Q: The most distinctive residue of this site is a glutamate near the end of a helix, followed by an aspartate, a phenylalanine and a pair of glycines. The target is an anti-sigma factor antagonist from Verrucomicrobiota, and the binder is an antibody Fv. What does the starting design place around that glutamate?
Target sequence: MIEIERPIFSLARRREMHHSRLLTNMSLPSPRNVLPLEGQIDLNVSAKVADSLAQLIKEKPARLVVDLSGVNYIDSSGLAVLINGMRDMEDFGGIFILAGVRDEVRPILESARLENFFLIFPSVDEALAAP
Starting design, heavy chain then light chain: VH: DVQLQESGPSLVKPSQTLSLTCSVTGDSLKYGRWSWIRKFPGNRLEYMGYVVNDGYTYYNPSLKSRISITRDTSKNQYYLDLNSVTTEDTATYYCANGGLKYWGQGTLVTVSA VL: DIVLTQSPATLSVTPGNSVSLSCRASQSVIDNLHWYQQKSHESPRLLIKFASTLESGIPSRFSGSGSGTDFTLSINSVETEDFGMYFCQQRMGNKVTFGGGTKLEIK

The two are predicted to dock like this:
């Protein structure tokens, strides 16, 4: 019965993983096209997530995977960032993928009617696998 | 500007494999999705699927067991193979980019005995 | 599958008049709805993307509106080159479907 108000996450950890994506080696197929997110994706961090997506999208990856397996909450500002990322990928025909959507987040997507708007895979490995 | 051009046979016999090539100029296949769409007699359009340079594909479930979409980045071409065709596969076939903005001229493929 | 129902099937119009074409989705596609023109013996031509964004190079007499399930393509003051087929198209995830089309013909 103890309610945890806020999951633990680190902007330094997110920024660190973010930075490593920005140093991508185009000869390495993975994980330069994966953006791992953790914790709560809200107004406090949405601008930084948008910047990270923009930098990855600038490279025009064929597939861009946003790993939500560490995310336990996302609000309207975070959803807007993901929607804009999908549209930016669509503009050149790239594929925008959400991976690892947790049970805490799935209802949020469903209430916004976004569960079919995005391409969603259970895991990053499945999002990166050829069919 | 981006241009796409379909090529391949105009007549295919039932049970054979329909094979088409899309040649792309003005853009590189390494960017985005590359699609096949067909238009049946009577103006019904069907999205068939796409390929991405890294080997990822999507196929319309209605075609899943029969369709293969592949690419050759060195030639800037991608391909459609549709196995075990019937007369119901008679259609005009289009290639198009991922945003479905740039389309080829279309090629009519008739499946007839 | 998301079914896109276009109406009317055929629309006869005198050049100079304005028309509206309807596309209804069986479930919400939000704004991921696009409009194409296809003239006889030509490939589809993108007119409107994301429900209301006019594609570069398309005359301003074309406009799109709607969201969710109900969408409209409007042509203000139809010109003779506008006659042909009009299709709506949606994408939700990997799933792409097209409407059955509306034929715009001279009255």
């Amino acid at each position: 019965m103890i309610e945890i108000e806020r999951p633990i996450f680190s902007l330094a950890r997110r920024r660190e993983m973010h930075h490593s994506r920005l140093l991508t080696n185009m000869s390495l197929p993975s994980p330069r096209n994966v953006l791992p997110l953790e914790g709560q994706i809200d107004l406090n961090v949405s601008a930084k997530v948008a910047d990270s997506l923009a930098q990855l999208i600038k490279e025009k990856p064929a597939r861009l995977v946003v790993d939500l397996s560490g995310v336990n909450y996302i609000d309207s500002s975070g959803l807007a960032v993901l929607i804009n990322g999908m549209r930016d990928m669509e503009d050149f025909g790239g594929i925008f993928i959400l991976a690892g959507v947790r049970d805490e987040v799935r209802p949020i997507l469903e209430s916004a009617r976004l569960e079919n708007f995005f391409l969603i895979f259970p895991s990053v490995d499945e999002a990166l696998a050829a069919p | 500007d981006v241009q796409l051009q379909e090529s391949g046979p105009s007549l295919v016999k039932p049970s054979q494999t329909l094979s088409l090539t899309c040649s792309v100029t003005g853009d590189s296949l390494k960017y985005g999705r590359w699609s096949w769409i067909r238009k049946f007699p009577g103006n019904r359009l069907e999205y068939m699927g796409y390929v991405v340079n890294d080997g990822y594909t999507y196929y319309n479930p209605s075609l899943k067991s029969r369709i293969s979409i592949t690419r050759d980045t060195s030639k800037n071409q991608y391909y459609l193979d549709l196995n075990s065709v019937t007369t119901e596969d008679t259609a005009t076939y289009y290639c198009a980019n991922g945003g479905l903005k740039y389309w080829g001229q279309g090629t009519l493929v008739t499946v007839s005995a | 599958d998301i079914v896109l129902t276009q109406s009317p099937a055929t629309l006869s119009v005198t050049p100079g008049n304005s028309v509206s074409l309807s596309c209804r989705a069986s479930q919400s596609v939000i704004d991921n709805l696009h409009w194409y023109q296809q003239k006889s013996h030509e490939s589809p031509r993108l007119l409107i993307k994301f429900a209301s964004t006019l594609e570069s190079g398309i005359p301003s007499r074309f406009s799109g509106s709607g969201s969710g399930t109900d969408f409209t393509l409007s042509i203000n003051s139809v010109e003779t080159e506008d006659f042909g087929m009009y299709f709506c198209q949606q994408r939700m995830g990997n799933k792409v479907t097209f409407g059955g089309g509306t034929k715009l013909e001279i009255k």

A: Structures and outcomes here are all computed, and nothing has been measured. Residues are counted straight along each chain, not by an antibody scheme. The glutamate is target Glu90, and heavy-chain Arg33 and light-chain Arg91 both form salt bridges with it. To one side, heavy-chain Tyr50 and Tyr56 lie against target Ile95, and heavy-chain Asp54 pairs with target Arg63. On the other, light-chain Asp31 pairs with target Arg87, while the backbone of light-chain Gly93 hydrogen-bonds to the backbone of target Asn116 and Phe117.

Q: Take that glycine in the third light-chain loop. What does the light-chain Gly93Gln swap do?

A: This design is expected to be a weaker binder than the starting one, so Gly93 stays. The glycine's backbone bonds to Asn116 and Phe117 disappear. Gln93 touches Asn116 and its side chain hydrogen-bonds to the backbone of target Phe118. That new bond probably doesn't make up for the lost backbone pairing.

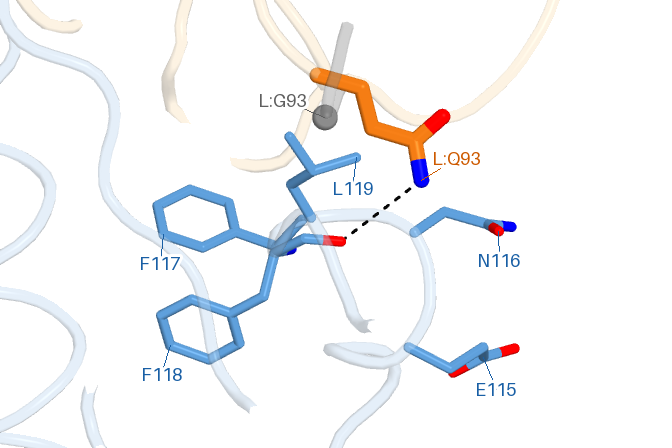
Light-chain Gly93Gln, with the old side chain in gray, the new one in orange and target residues Glu115, Asn116, Phe117, Phe118 and Leu119 in blue. In every panel, a dashed line is a polar contact in that particular model; some don't hold up in repeat predictions, and the text doesn't count them.

Q: In the third heavy-chain loop, Gly99 sits close to target Glu90 and Gly93 with little real contact. What about heavy-chain Gly99Asn?

A: A stronger binder is expected, and Asn99 joins the working design. Its side chain hydrogen-bonds to the backbone of target Asp91, where glycine had no side chain to offer. A small polar group probably suits this exposed stretch of backbone at the helix end.

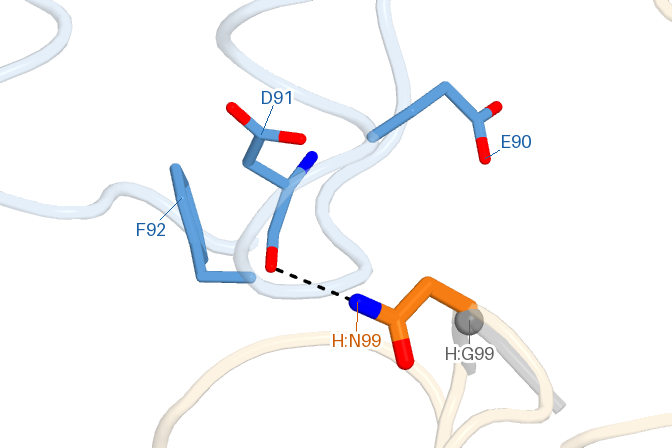
Heavy-chain Gly99Asn beside target residues Glu90, Asp91 and Phe92.

Q: Tyr56, in the second heavy-chain loop, lies across target Arg63, Ile95 and Pro131. How does heavy-chain Tyr56Thr compare?

A: It is expected to be a far weaker binder than the working design, which keeps Tyr56. Thr56 still touches Arg63 and Pro131 and gains a hydrogen bond to Arg63, but it no longer reaches Ile95. The likely cost is the broad aromatic surface, which a small side chain can't replace.

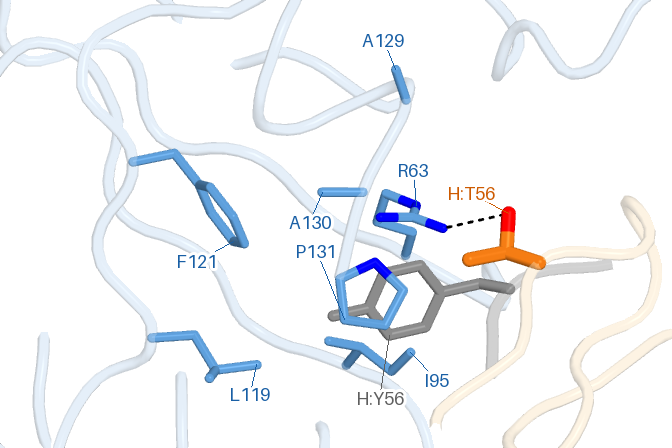
Heavy-chain Tyr56Thr, shown with target residues Arg63, Ile95, Leu119, Phe121, Ala129, Ala130 and Pro131.

Q: Back at the central glutamate, what if its heavy-chain partner loses its charge, through heavy-chain Arg33Gln?

A: The prediction is a weaker binder, and Arg33 stays. In the working design, Arg33 pairs with Glu90, hydrogen-bonds to Gly93 through both side chain and backbone, and touches Ile95. Gln33 keeps only the backbone bond with Gly93. Light-chain Asn32 picks up a hydrogen bond to Glu90, but a neutral side chain at position 33 can't form the salt bridge, which probably matters here.

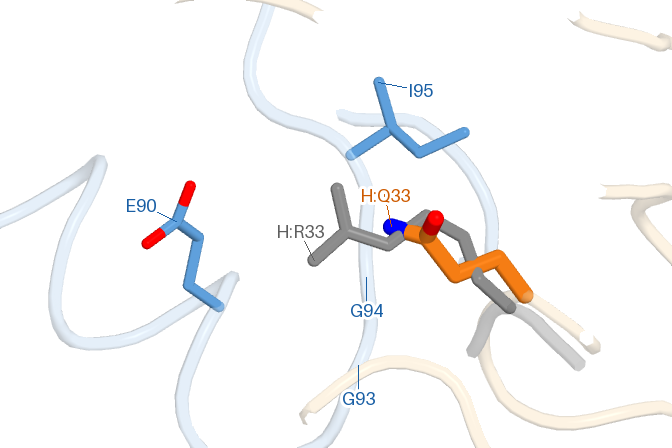
Heavy-chain Arg33Gln near target residues Glu90, Gly93, Gly94 and Ile95.

Q: Tyr50, in the second heavy-chain loop, rests on target Ile95. Could a long charged chain serve there, as in heavy-chain Tyr50Arg?

A: A far weaker binder is expected, so Tyr50 remains. The model doesn't settle on a trustworthy placement for this variant, so the new arginine's contacts can't be described. What can be said is that the swap puts a positive charge where an aromatic ring met a greasy isoleucine, a plausible mismatch.

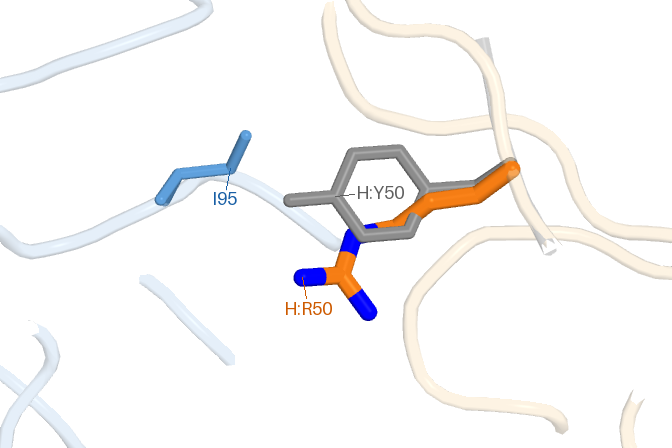
Heavy-chain Tyr50Arg, with the variant laid onto the earlier design's pose, and target residue Ile95.

Q: Gly32, in the first heavy-chain loop, comes near target Phe92, Gly93 and Gly94 but offers no side chain. What does heavy-chain Gly32Pro do?

A: It is expected to be a stronger binder than the working design, and Pro32 is carried forward with Asn99. The proline rests against target Ala62, Phe92 and Gly93. There are losses nearby: Tyr31 leaves target Lys60, Val52 leaves Ala62, and Arg33 gives up its backbone bond with Gly93. The added nonpolar surface beside Phe92 probably outweighs them.

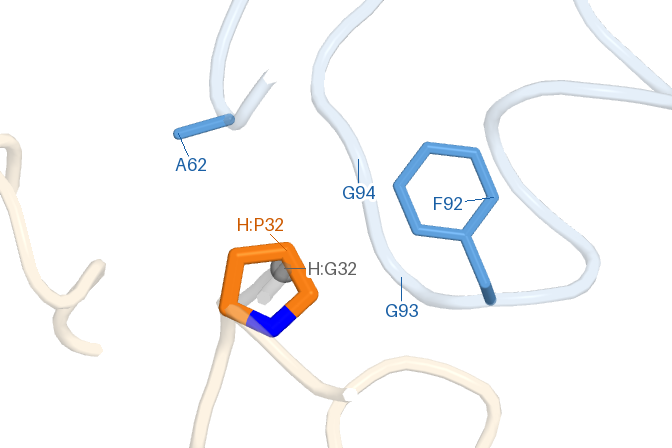
Heavy-chain Gly32Pro against target residues Ala62, Phe92, Gly93 and Gly94.

Q: Asn32, in the first light-chain loop, sits loosely near target Met86, Glu90 and Phe117. What happens with light-chain Asn32Asp?

A: This one is expected to be a weaker binder, and Asn32 stays. Asp32 remains loosely placed near Met86 and Phe117 but is no longer near Glu90, and light-chain Ile30 loses its contact with target Leu114. Adding a negative charge close to an acidic residue may be part of the cost, though the contacts alone don't prove it.

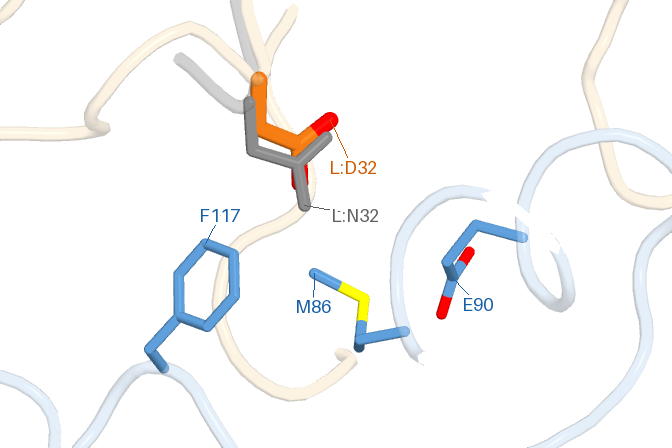
Light-chain Asn32Asp and target residues Met86, Glu90 and Phe117.

Q: Light-chain Gly93 has been tried as glutamine. What about a rigid, nonpolar residue, light-chain Gly93Pro?

A: Again a weaker binder is expected, and the glycine is kept. Pro93 touches target Phe117, Phe118 and Leu119, but the backbone bonds to Asn116 and Phe117 are gone, as they were with glutamine. Light-chain Arg91 also loses its salt bridge with Glu90. Proline has no backbone N–H to donate, so poorer backbone pairing is a reasonable explanation.

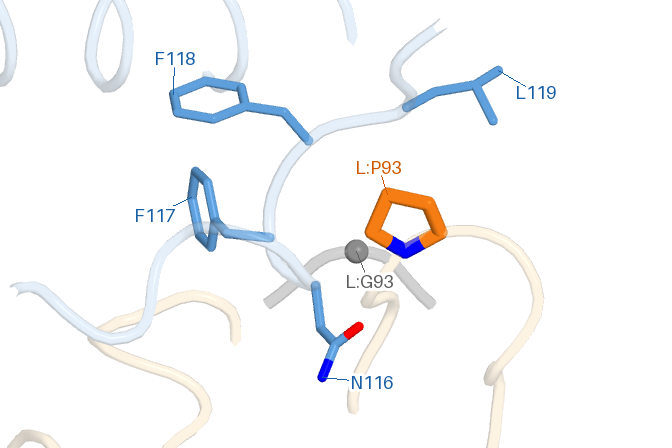
Light-chain Gly93Pro with target residues Asn116, Phe117, Phe118 and Leu119.

Q: At the edge of the second heavy-chain loop, Thr57 only just meets target Pro131. How does heavy-chain Thr57Leu fare?

A: It is expected to be a stronger binder, and Leu57 joins Asn99 and Pro32 in the working design. The leucine lies against Pro131, and its backbone now hydrogen-bonds with the backbone of that same residue. A larger nonpolar side chain probably suits the proline better than threonine does.

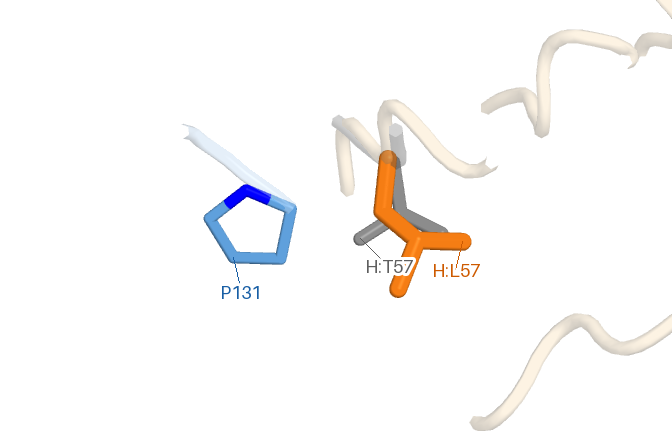
Heavy-chain Thr57Leu at target residue Pro131.

Q: Light-chain Asn94, in the third loop, touches target Leu119. Would a large aromatic do more, as in light-chain Asn94Trp?

A: A far weaker binder is expected, so Asn94 stays. Trp94 leaves Leu119 for Glu90 and Gly93, the whole pose shifts, and light-chain Gly93 loses its backbone bond with Asn116. The tryptophan is probably too bulky for this spot without disturbing its neighbors.

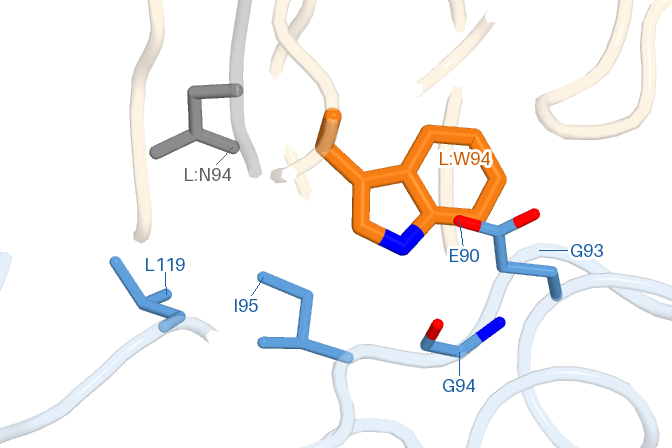
Light-chain Asn94Trp near target residues Glu90, Gly93, Gly94, Ile95 and Leu119.

Q: Light-chain Met92 rests on target Asn116 and Phe117. What if it becomes smaller and polar, with light-chain Met92Asn?

A: The design is expected to bind about as strongly as the working design, which is left unchanged. Asn92 keeps its contact with Asn116 but loses Phe117, and light-chain Arg91 drops its salt bridge with Glu90. Those losses would suggest a penalty, so the contacts don't explain the even result.

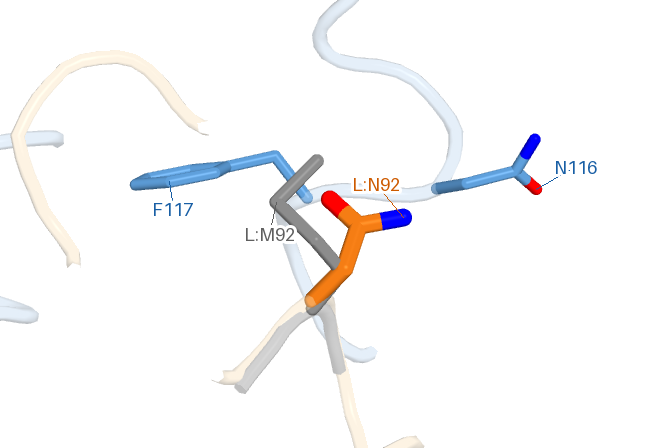
Light-chain Met92Asn beside target residues Asn116 and Phe117.

Q: Gly98, in the third heavy-chain loop, lies near target Asp91, Phe92 and Gly93. What does heavy-chain Gly98Lys bring?

A: No clear change: it is expected to be neither a stronger nor a weaker binder, and Gly98 stays. Lys98 lies against Phe92 but forms no salt bridge with nearby Asp91. Contact with the ring alone seems to add little.

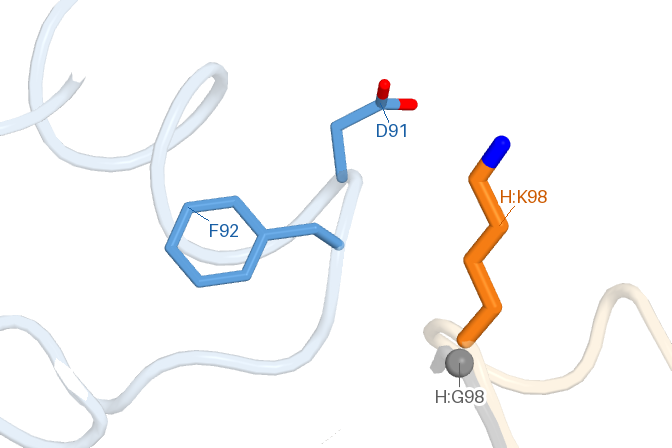
Heavy-chain Gly98Lys by target residues Asp91 and Phe92.

Q: Asp54, in the second heavy-chain loop, pairs with target Arg63 and touches Ala62. What if an aromatic replaces it, as in heavy-chain Asp54Phe?

A: It is expected to be a far weaker binder, and Asp54 is retained. Phe54 still touches Ala62 and Arg63, but the salt bridge is gone. Around it, Tyr56 leaves Arg63, and the backbone bond with Pro131 passes from Leu57 to Tyr56. Losing the negative charge opposite Arg63 is the likeliest cost.

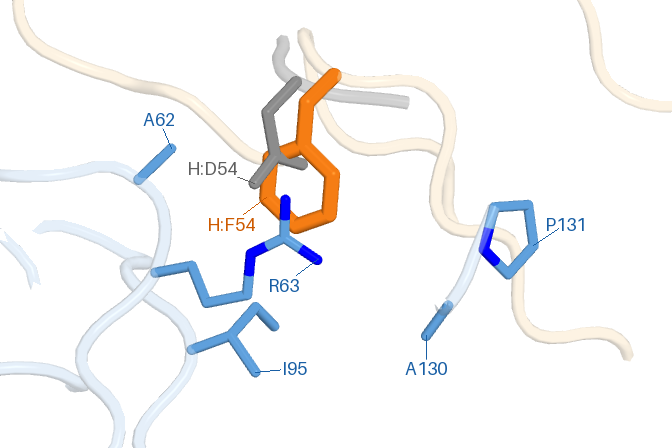
Heavy-chain Asp54Phe with target residues Ala62, Arg63, Ile95, Ala130 and Pro131.

Q: Would a small polar residue hold that arginine instead, with heavy-chain Asp54Ser?

A: Not as well, by this prediction: a weaker binder is expected, and Asp54 stays. Ser54 makes a hydrogen bond to Arg63 but loses the contact with Ala62. A neutral hydrogen bond is probably a poor substitute for a charge pair.

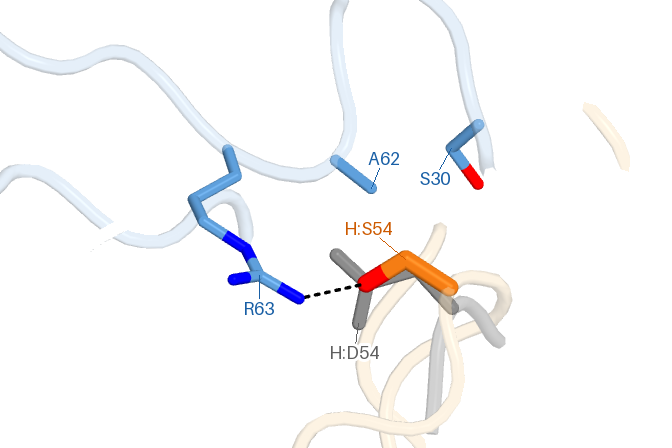
Heavy-chain Asp54Ser and target residues Ser30, Ala62 and Arg63.

Q: And a compact nonpolar one, heavy-chain Asp54Val?

A: This too is expected to be a weaker binder, leaving the working design as it was. Val54 keeps Ala62 but loses Arg63 entirely. Tyr56 gains contact with target Ile97 and a side-chain hydrogen bond to the backbone of Ala127, yet the missing charge opposite Arg63 again seems to count for more.

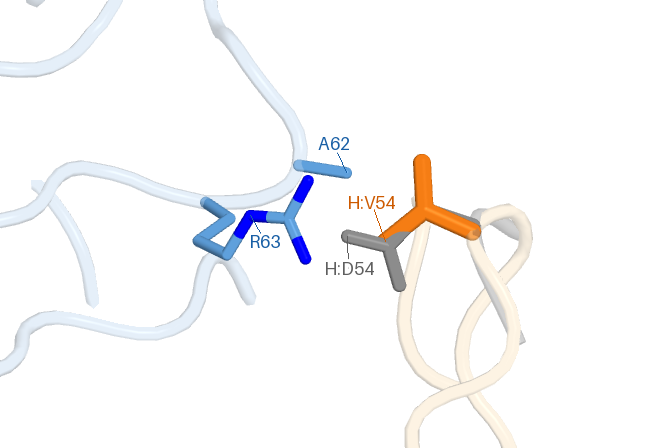
Heavy-chain Asp54Val facing target residues Ala62 and Arg63.

Q: Light-chain Asn32 has been tried with a negative charge. What about a positive one near Glu90, light-chain Asn32Lys?

A: A weaker binder is expected here as well, and Asn32 stays. Lys32 touches Met86 and Phe117 and forms a salt bridge with Glu90, but light-chain Arg91 loses its own. Heavy-chain Tyr31 also leaves Phe92, and Asp54 leaves Ala62. The lysine may simply be taking over a charge already satisfied, so opposite charge alone isn't enough at this position.

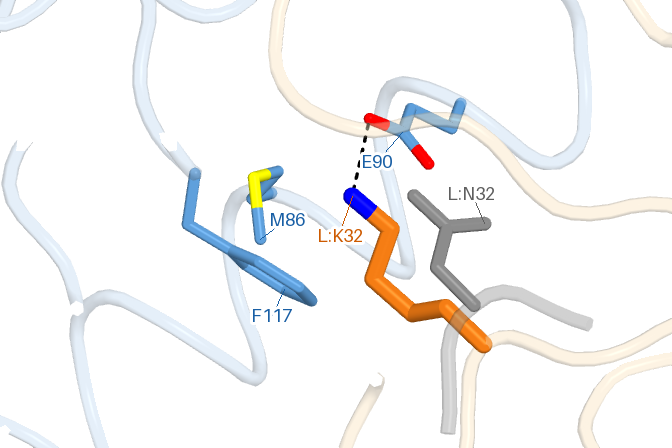
Light-chain Asn32Lys close to target residues Met86, Glu90 and Phe117.

Q: Which design stands at the end, and how does it compare with the start?

A: The best is the starting design with heavy-chain Gly99Asn + Gly32Pro + Thr57Leu, and it is expected to be a far stronger binder than the start. In its final model, the Asn99 side chain bonds to the backbone of Glu90 rather than Asp91, Pro32 lies against Ala62, Phe92 and Gly93, and Leu57 holds Pro131.
Final design, heavy chain then light chain: VH: DVQLQESGPSLVKPSQTLSLTCSVTGDSLKYPRWSWIRKFPGNRLEYMGYVVNDGYLYYNPSLKSRISITRDTSKNQYYLDLNSVTTEDTATYYCANGNLKYWGQGTLVTVSA VL: DIVLTQSPATLSVTPGNSVSLSCRASQSVIDNLHWYQQKSHESPRLLIKFASTLESGIPSRFSGSGSGTDFTLSINSVETEDFGMYFCQQRMGNKVTFGGGTKLEIK

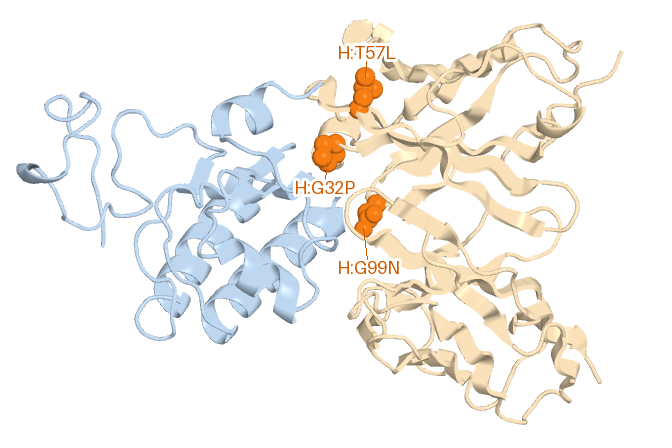
The whole final complex, with the target in pale blue, the binder in pale orange and the side chains that differ from the start as orange spheres.

Q: So what does this target want from a binder?

A: The predictions favor a positive charge at heavy-chain 33 for Glu90 and a negative one at heavy-chain 54 for Arg63; neutral replacements fall short at both. They favor tyrosine at heavy-chain 50 and 56, where aromatic surface meets Ile95, over the arginine and threonine tried there. Around this core, modest additions help: a small polar side chain at heavy-chain 99 for the helix-end backbone, proline at 32 beside Phe92, and a nonpolar side chain at 57 against Pro131.

On the light chain, they favor glycine at 93, whose backbone pairs with Asn116 and Phe117, and asparagine at 94, where tryptophan shifts the pose. Asparagine is also preferred at 32 over either charge tried, for reasons that remain unclear. Light-chain 92 and heavy-chain 98 look more tolerant, though each rests on a single swap. The main things to avoid are removing the charges that face Glu90 and Arg63, trading away the tyrosines on Ile95, and assuming that any new contact is a gain.